# Tuning a minibinder against a plasmid stabilization protein

The target is a plasmid stabilization protein from Sphingobacteriaceae, possibly a single domain of it. The site is a mostly helical surface, with an adjoining strand and loop, where aromatic and aliphatic side chains lie among polar ones.

Target sequence: MEFEIIWTKKALTTFNDRIEYLQIHFNEKEIFHFTQRVSKTLNTIKYNPLIFRKSQILNNVYNGLIIKQVSVIYRVKDDSNLIELLAFIDNRQKPNKRLS

The starting binder has 93 residues and meets this surface mainly with its second and third helices: DEEEEEKELLKKLKELLKEAGKKYKEKQKDDPKSYFDLLEDYISQNGEQNTKRFRKVYKTLLRVIAKFLKKNGLKEYEKDAKELLREFEALDQ

All structures and outcomes here are computed, with each effect judged by comparing predicted interfaces rather than by measurement. Each design alters the working design, the best binder so far. Residues belong to the binder unless labelled as the target's.

## 1. Position 60

T60->I is predicted to stabilize the complex. In helix 3, threonine hydrogen-bonds to target Q23. Isoleucine gives up that bond, stays against Q23 and also reaches target I19. The added nonpolar contact probably outweighs the lost polar one. I60 enters the working design.

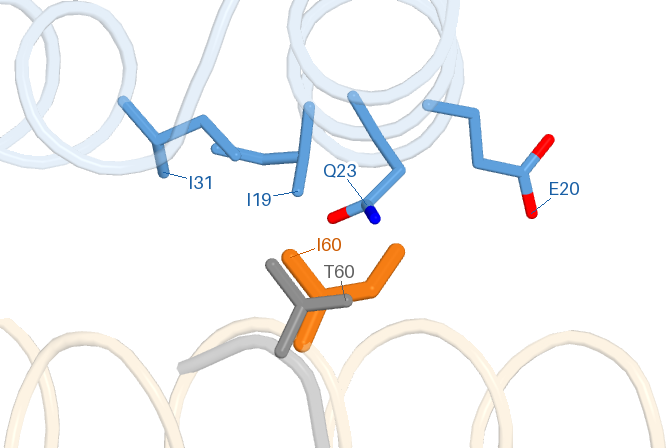
T60->I near target I19, E20, Q23 and I31, with the old side chain gray, the new one orange and target residues blue. Dashes in these pictures mark polar contacts in a single prediction; some don't hold up in repeat predictions, and the text doesn't count them.

## 2. Position 34

S34->N leaves the modelled interaction about the same. At this helix 2 position, serine and asparagine both only graze target S39, so one small polar side chain does much as the other. S34 stays.

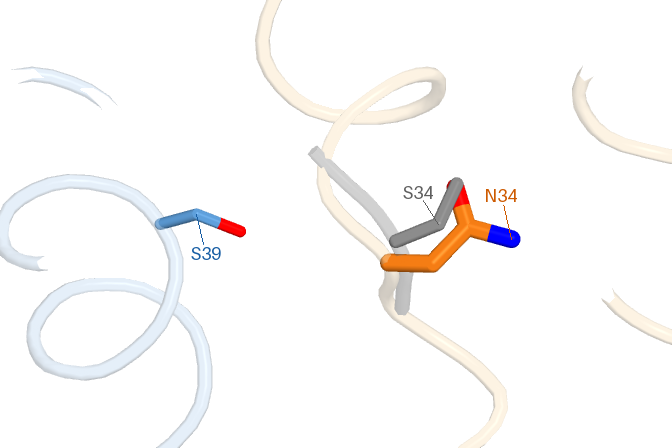
S34->N beside target S39.

## 3. Positions 45 and 46

With Q45->I and N46->F, the modelled interaction gets much weaker. Glutamine hydrogen-bonds to the backbone of target I5 and W7, whereas isoleucine offers only nonpolar contact with target W7 and L12. The large F46 ring hardly engages the target, and Y35 loses its hydrogen bond to target T35. Branching or bulk may fit this part of helix 2 poorly, but the two effects cannot be separated. Both changes are dropped.

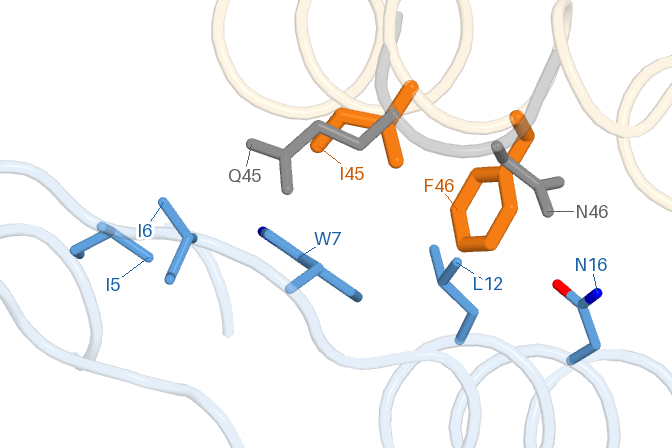
Q45->I and N46->F near target I5, I6, W7, L12 and N16.

## 4. Position 63

R63->A has no clear effect on predicted stability. In the working design this helix 3 arginine only brushes target E28, as does alanine, so there seems to be little to lose. R63 is retained.

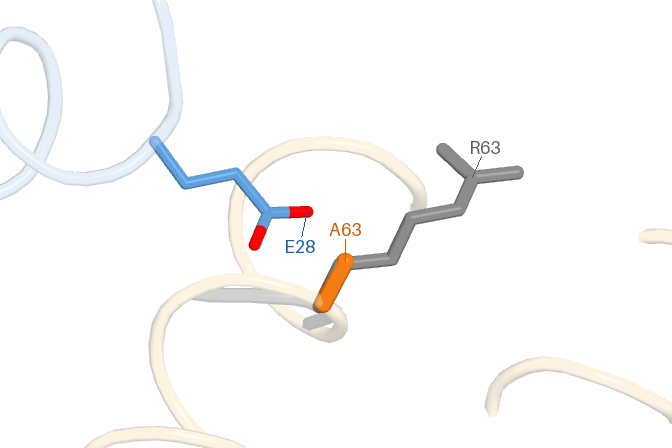
R63->A beside target E28.

## 5. Positions 42 and 57

Y42->H with V57->L is predicted to destabilize the complex sharply. Y42, in helix 2, lies against target W7, L12 and F15 and hydrogen-bonds to target N16. The shorter, more polar histidine keeps those neighbours but misses the bond. In helix 3, leucine holds on to target N16 and I19 but loses valine's contact with target E20. Either loss could matter, and neither change is kept.

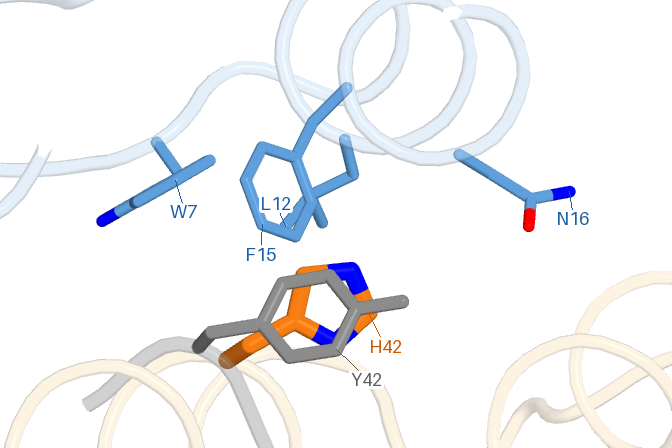
Y42->H among target W7, L12, F15 and N16.

## 6. Positions 53 and 60

The modelled interaction gets far weaker with R53->L and I60->L. From its loop, R53 forms salt bridges with target D17 and E20, which an uncharged leucine cannot replace. L60 still meets target Q23 but no longer target I19, suggesting that shape matters here as well as hydrophobicity. With the cause unresolved, both are discarded.

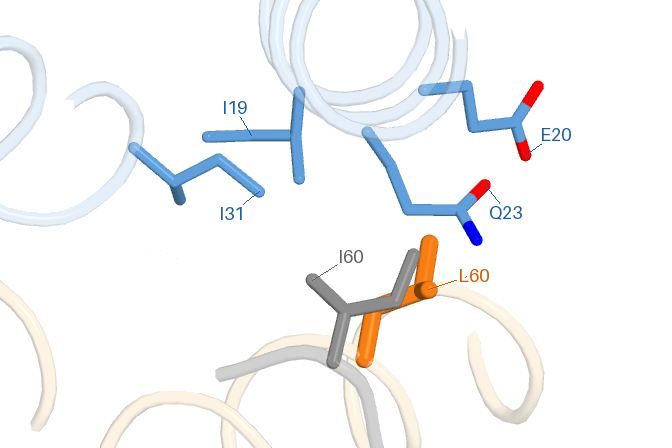
I60->L near target I19, E20, Q23 and I31.

## 7. Positions 35 and 45

Y35->F and Q45->M leave predicted stability essentially unchanged. Lacking the hydroxyl, F35 loses the hydrogen bond to target T35, along with contact to target Q36. Methionine trades glutamine's backbone bonds for added contact with target L12. Unless the changes offset each other, those hydrogen bonds appear dispensable. The working design stands.

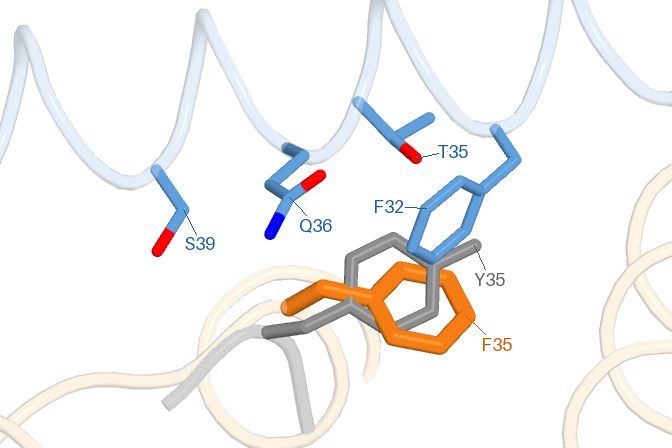
Y35->F near target F32, T35, Q36 and S39.

## 8. Positions 35 and 38

Together, Y35->M and L38->M make the modelled interaction stronger. M35 retains tyrosine's contacts with target F32, T35 and Q36, without the hydrogen bond. M38, a turn along helix 2, touches target W7, T35, V38 and S39 just as leucine does. These contacts do not explain the gain, though flexible methionines may settle more comfortably on this surface. Both are carried forward.

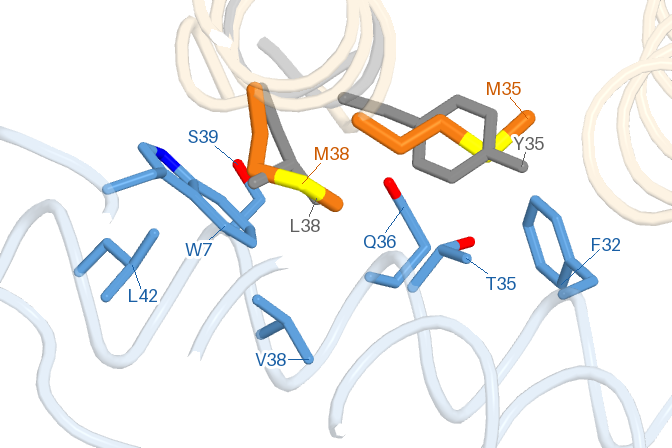
L38->M and Y35->M against target W7, F32, T35, Q36, V38, S39 and L42.

## 9. Positions 35, 47 and 68

The combination of M35->T, G47->A and F68->H is predicted to stabilize the complex. Threonine keeps methionine's partners and adds a backbone hydrogen bond with target S39. Nearby, S34 also bonds to that serine, while P32 and F36 come against target F32. H68, in helix 3, preserves a ring contact with the same target phenylalanine.

A47 makes no lasting contact, although alanine generally supports a helix better than glycine. A closer seating of helix 2 may explain the gain, but no single change can claim it. All three join the working design.

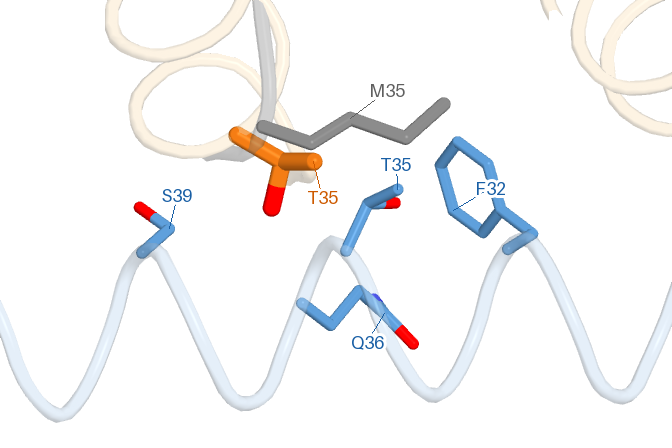
M35->T near target F32, T35, Q36 and S39.

## 10. Positions 32 and 45

With P32->D and Q45->A, the modelled interaction gets stronger. Aspartate exchanges proline's contact with target F32 for a hydrogen bond to target Q36. Alanine forgoes the backbone bonds and nestles against target W7 and L12. Elsewhere, S34 gains a hydrogen bond to target N43, and L39 meets target T35. A small residue at 45 may let the helix approach more closely, though D32 could equally be responsible. Both are adopted.

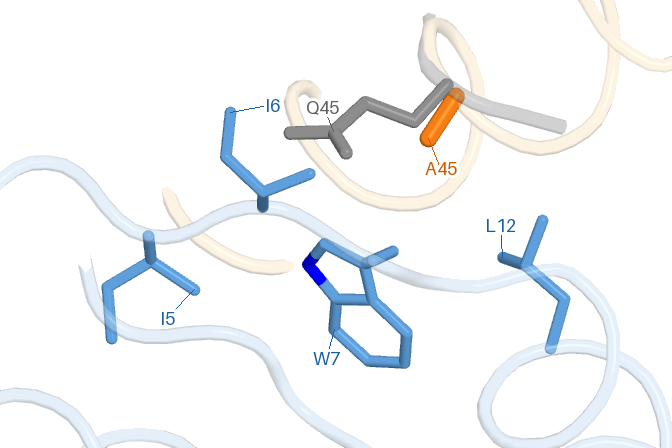
Q45->A near target I5, I6, W7 and L12.

## 11. Positions 34, 42 and 53

S34->N, Y42->V and R53->D together are predicted to destabilize the complex. S34 now hydrogen-bonds to target S39 and N43, and asparagine loses those bonds. Valine still touches target W7 and F15 but falls short of target L12 and N16. Position 53 has no persistent contact before or after, so the helix 2 losses are the likelier cause. None is kept.

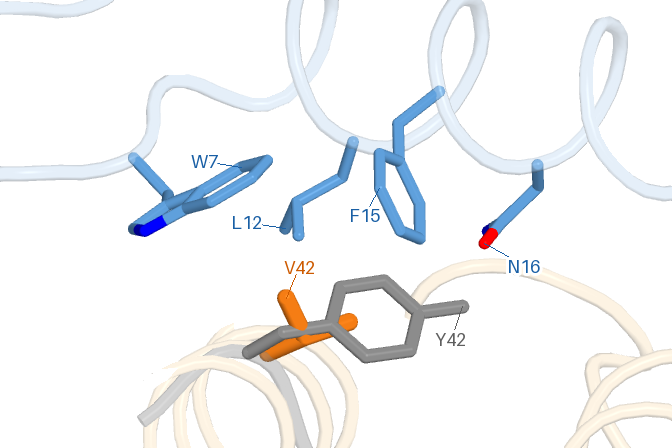
Y42->V among target W7, L12, F15 and N16.

## 12. Positions 49 and 56

Q49->D and K56->R leave the modelled interaction about level. In helix 2, Q49 bonds to the backbone of target W7 and K9 and touches target L12; aspartate substitutes a salt bridge with K9. In helix 3, R56 forms a salt bridge with target E20, and R53 pairs with target D17 and E20 again. Such surface charge pairs compete with water and may only repay what is lost. Neither change is adopted.

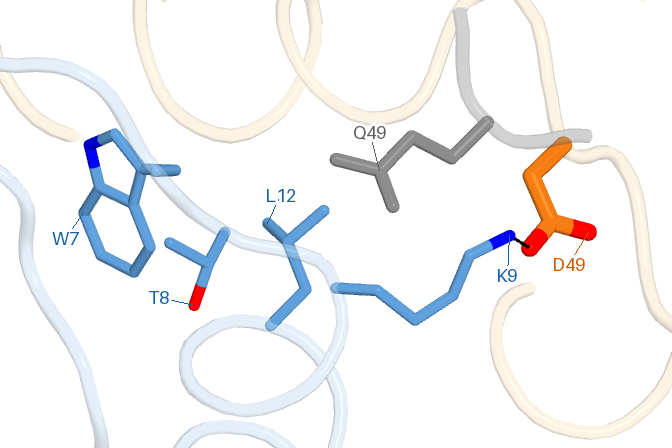
Q49->D near target W7, T8, K9 and L12.

## 13. Positions 34, 42 and 57

The modelled interaction gets weaker under S34->N, Y42->V and V57->L. N34 keeps only the backbone bond with target S39, V42 again lets go of target L12 and N16, and L57 loses target E20. A45 also slips off target W7, and L61 off target I19. The loosening spans both helices and cannot be pinned on one change. The working design is unaltered.

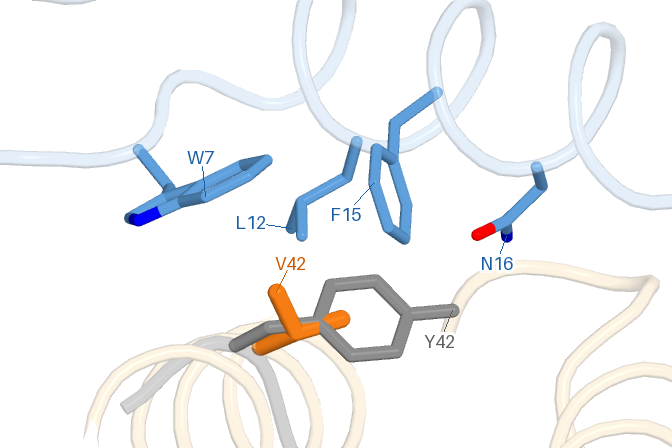
Y42->V with target W7, L12, F15 and N16 around it.

## 14. Positions 36 and 93

F36->Y with Q93->A makes no real difference to predicted stability. Either ring at 36 rests against target F32, and the added hydroxyl finds no target partner. Position 93, at the chain's end, stays off the interface. Neither is carried forward.

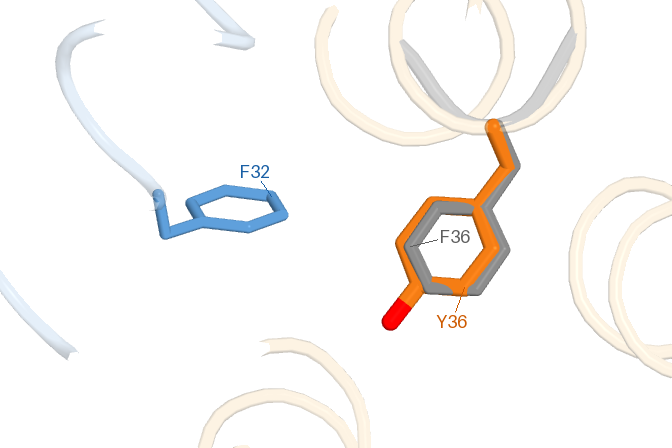
F36->Y beside target F32.

## 15. Positions 42 and 53

Y42->V and R53->D are predicted to destabilize the complex. This repeats design 11 with S34 intact, so the asparagine is not needed for the decline. Valine again loses target L12 and N16, and a new hydrogen bond from N46 to target N16 does not make up the deficit. Y42->V is common to designs 11, 13 and 15, making it the likeliest cause, although an aspartate near acidic target D17 and E20 could contribute. Both are dropped.

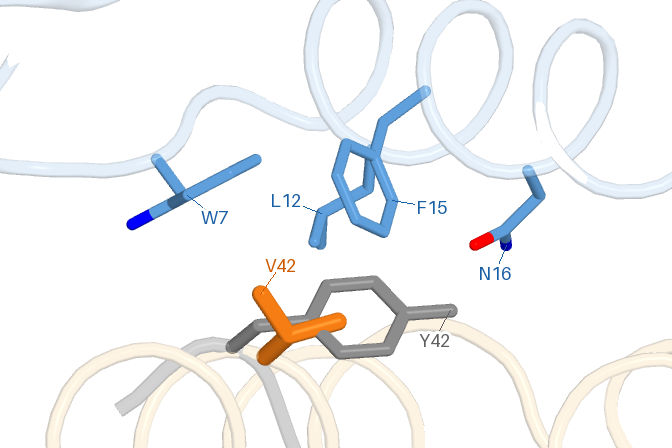
Y42->V facing target W7, L12, F15 and N16.

## 16. Position 67

After K67->Q, the modelled interaction is much the same. Glutamine remains against target E28 but cannot form lysine's salt bridge, suggesting that this helix 3 charge pair adds little. K67 stays.

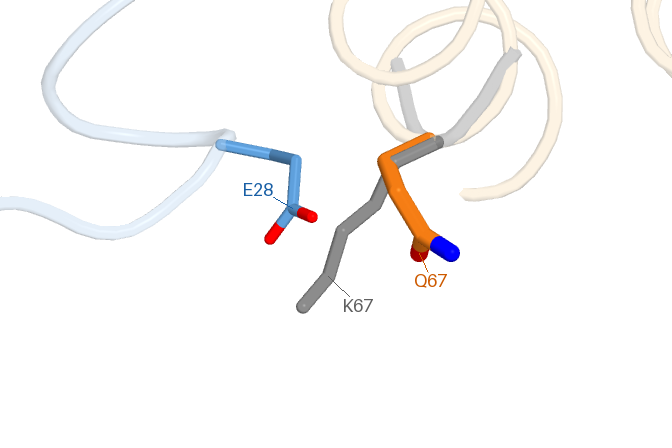
K67->Q beside target E28.

## 17. Position 68

H68->G is predicted to destabilize the complex. Glycine has no side chain to lay against target F32. Binder T35 and F36 also lose that phenylalanine, and L39 parts from target T35. The histidine ring seems to help hold this cluster together, and glycine may also loosen helix 3. H68 is retained.

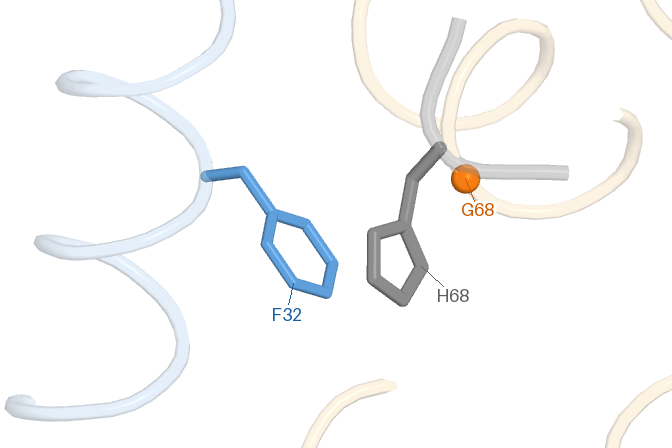
H68->G beside target F32.

## 18. Positions 39, 42 and 67

L39->F, Y42->F and K67->G make the modelled interaction much weaker. F39 touches target T35 as leucine does. F42 keeps tyrosine's neighbours but cannot hydrogen-bond to target N16. G67 abandons target E28, and S34 loses its bond to target N43. Since design 16 tolerates losing the salt bridge, likelier causes are the missing hydroxyl, added bulk at 39 or glycine in the helix. None is adopted.

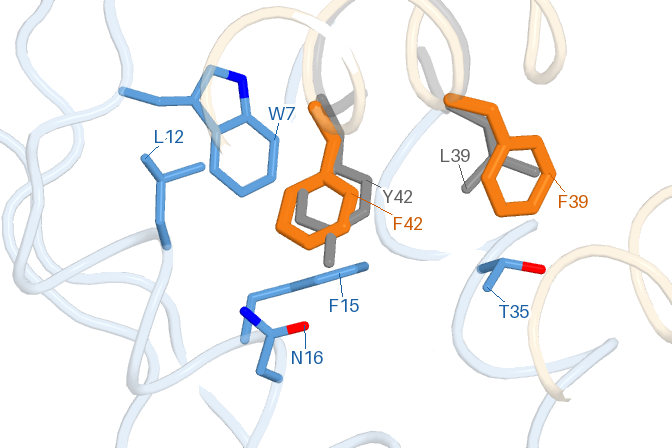
Y42->F and L39->F near target W7, L12, F15, N16 and T35.

## What this target wants from a binder

The best overall is design 10, which carries P32->D, Y35->T, L38->M, Q45->A, G47->A, T60->I and F68->H. Its modelled interaction is far stronger than the starting binder's, and its interface is predicted with confidence.

Final sequence: DEEEEEKELLKKLKELLKEAGKKYKEKQKDDDKSTFDMLEDYISANAEQNTKRFRKVYKILLRVIAKHLKKNGLKEYEKDAKELLREFEALDQ

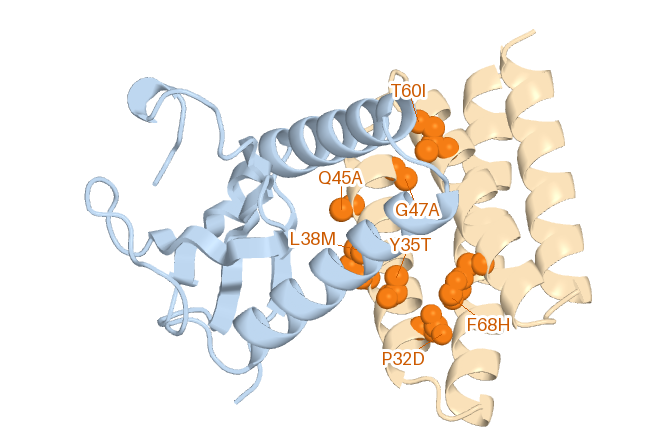
The final complex, with the target pale blue, the binder pale orange and side chains that differ from the start as orange spheres.

On helix 2, the predictions favor tyrosine at 42, whose ring spans target W7, L12 and F15 while its hydroxyl reaches target N16. Flexible M38 and small A45 flank it against target W7. Compact polar residues at 32, 34 and 35 suit the stretch around target Q36, S39 and N43. Much of this support comes from combined changes.

On helix 3, they favor branched nonpolar side chains over target I19, with valine at 57 and isoleucine at 60. A ring at 68 joins F36 and V64 around target F32.

The predictions argue against replacing Y42, putting leucine at 57 or 60, pairing isoleucine and phenylalanine at 45 and 46, and placing glycine at 67 or 68, though only the last position is tested with glycine alone. Adding or removing peripheral salt bridges can leave predicted binding unchanged, so close, well-shaped contact appears to be the priority.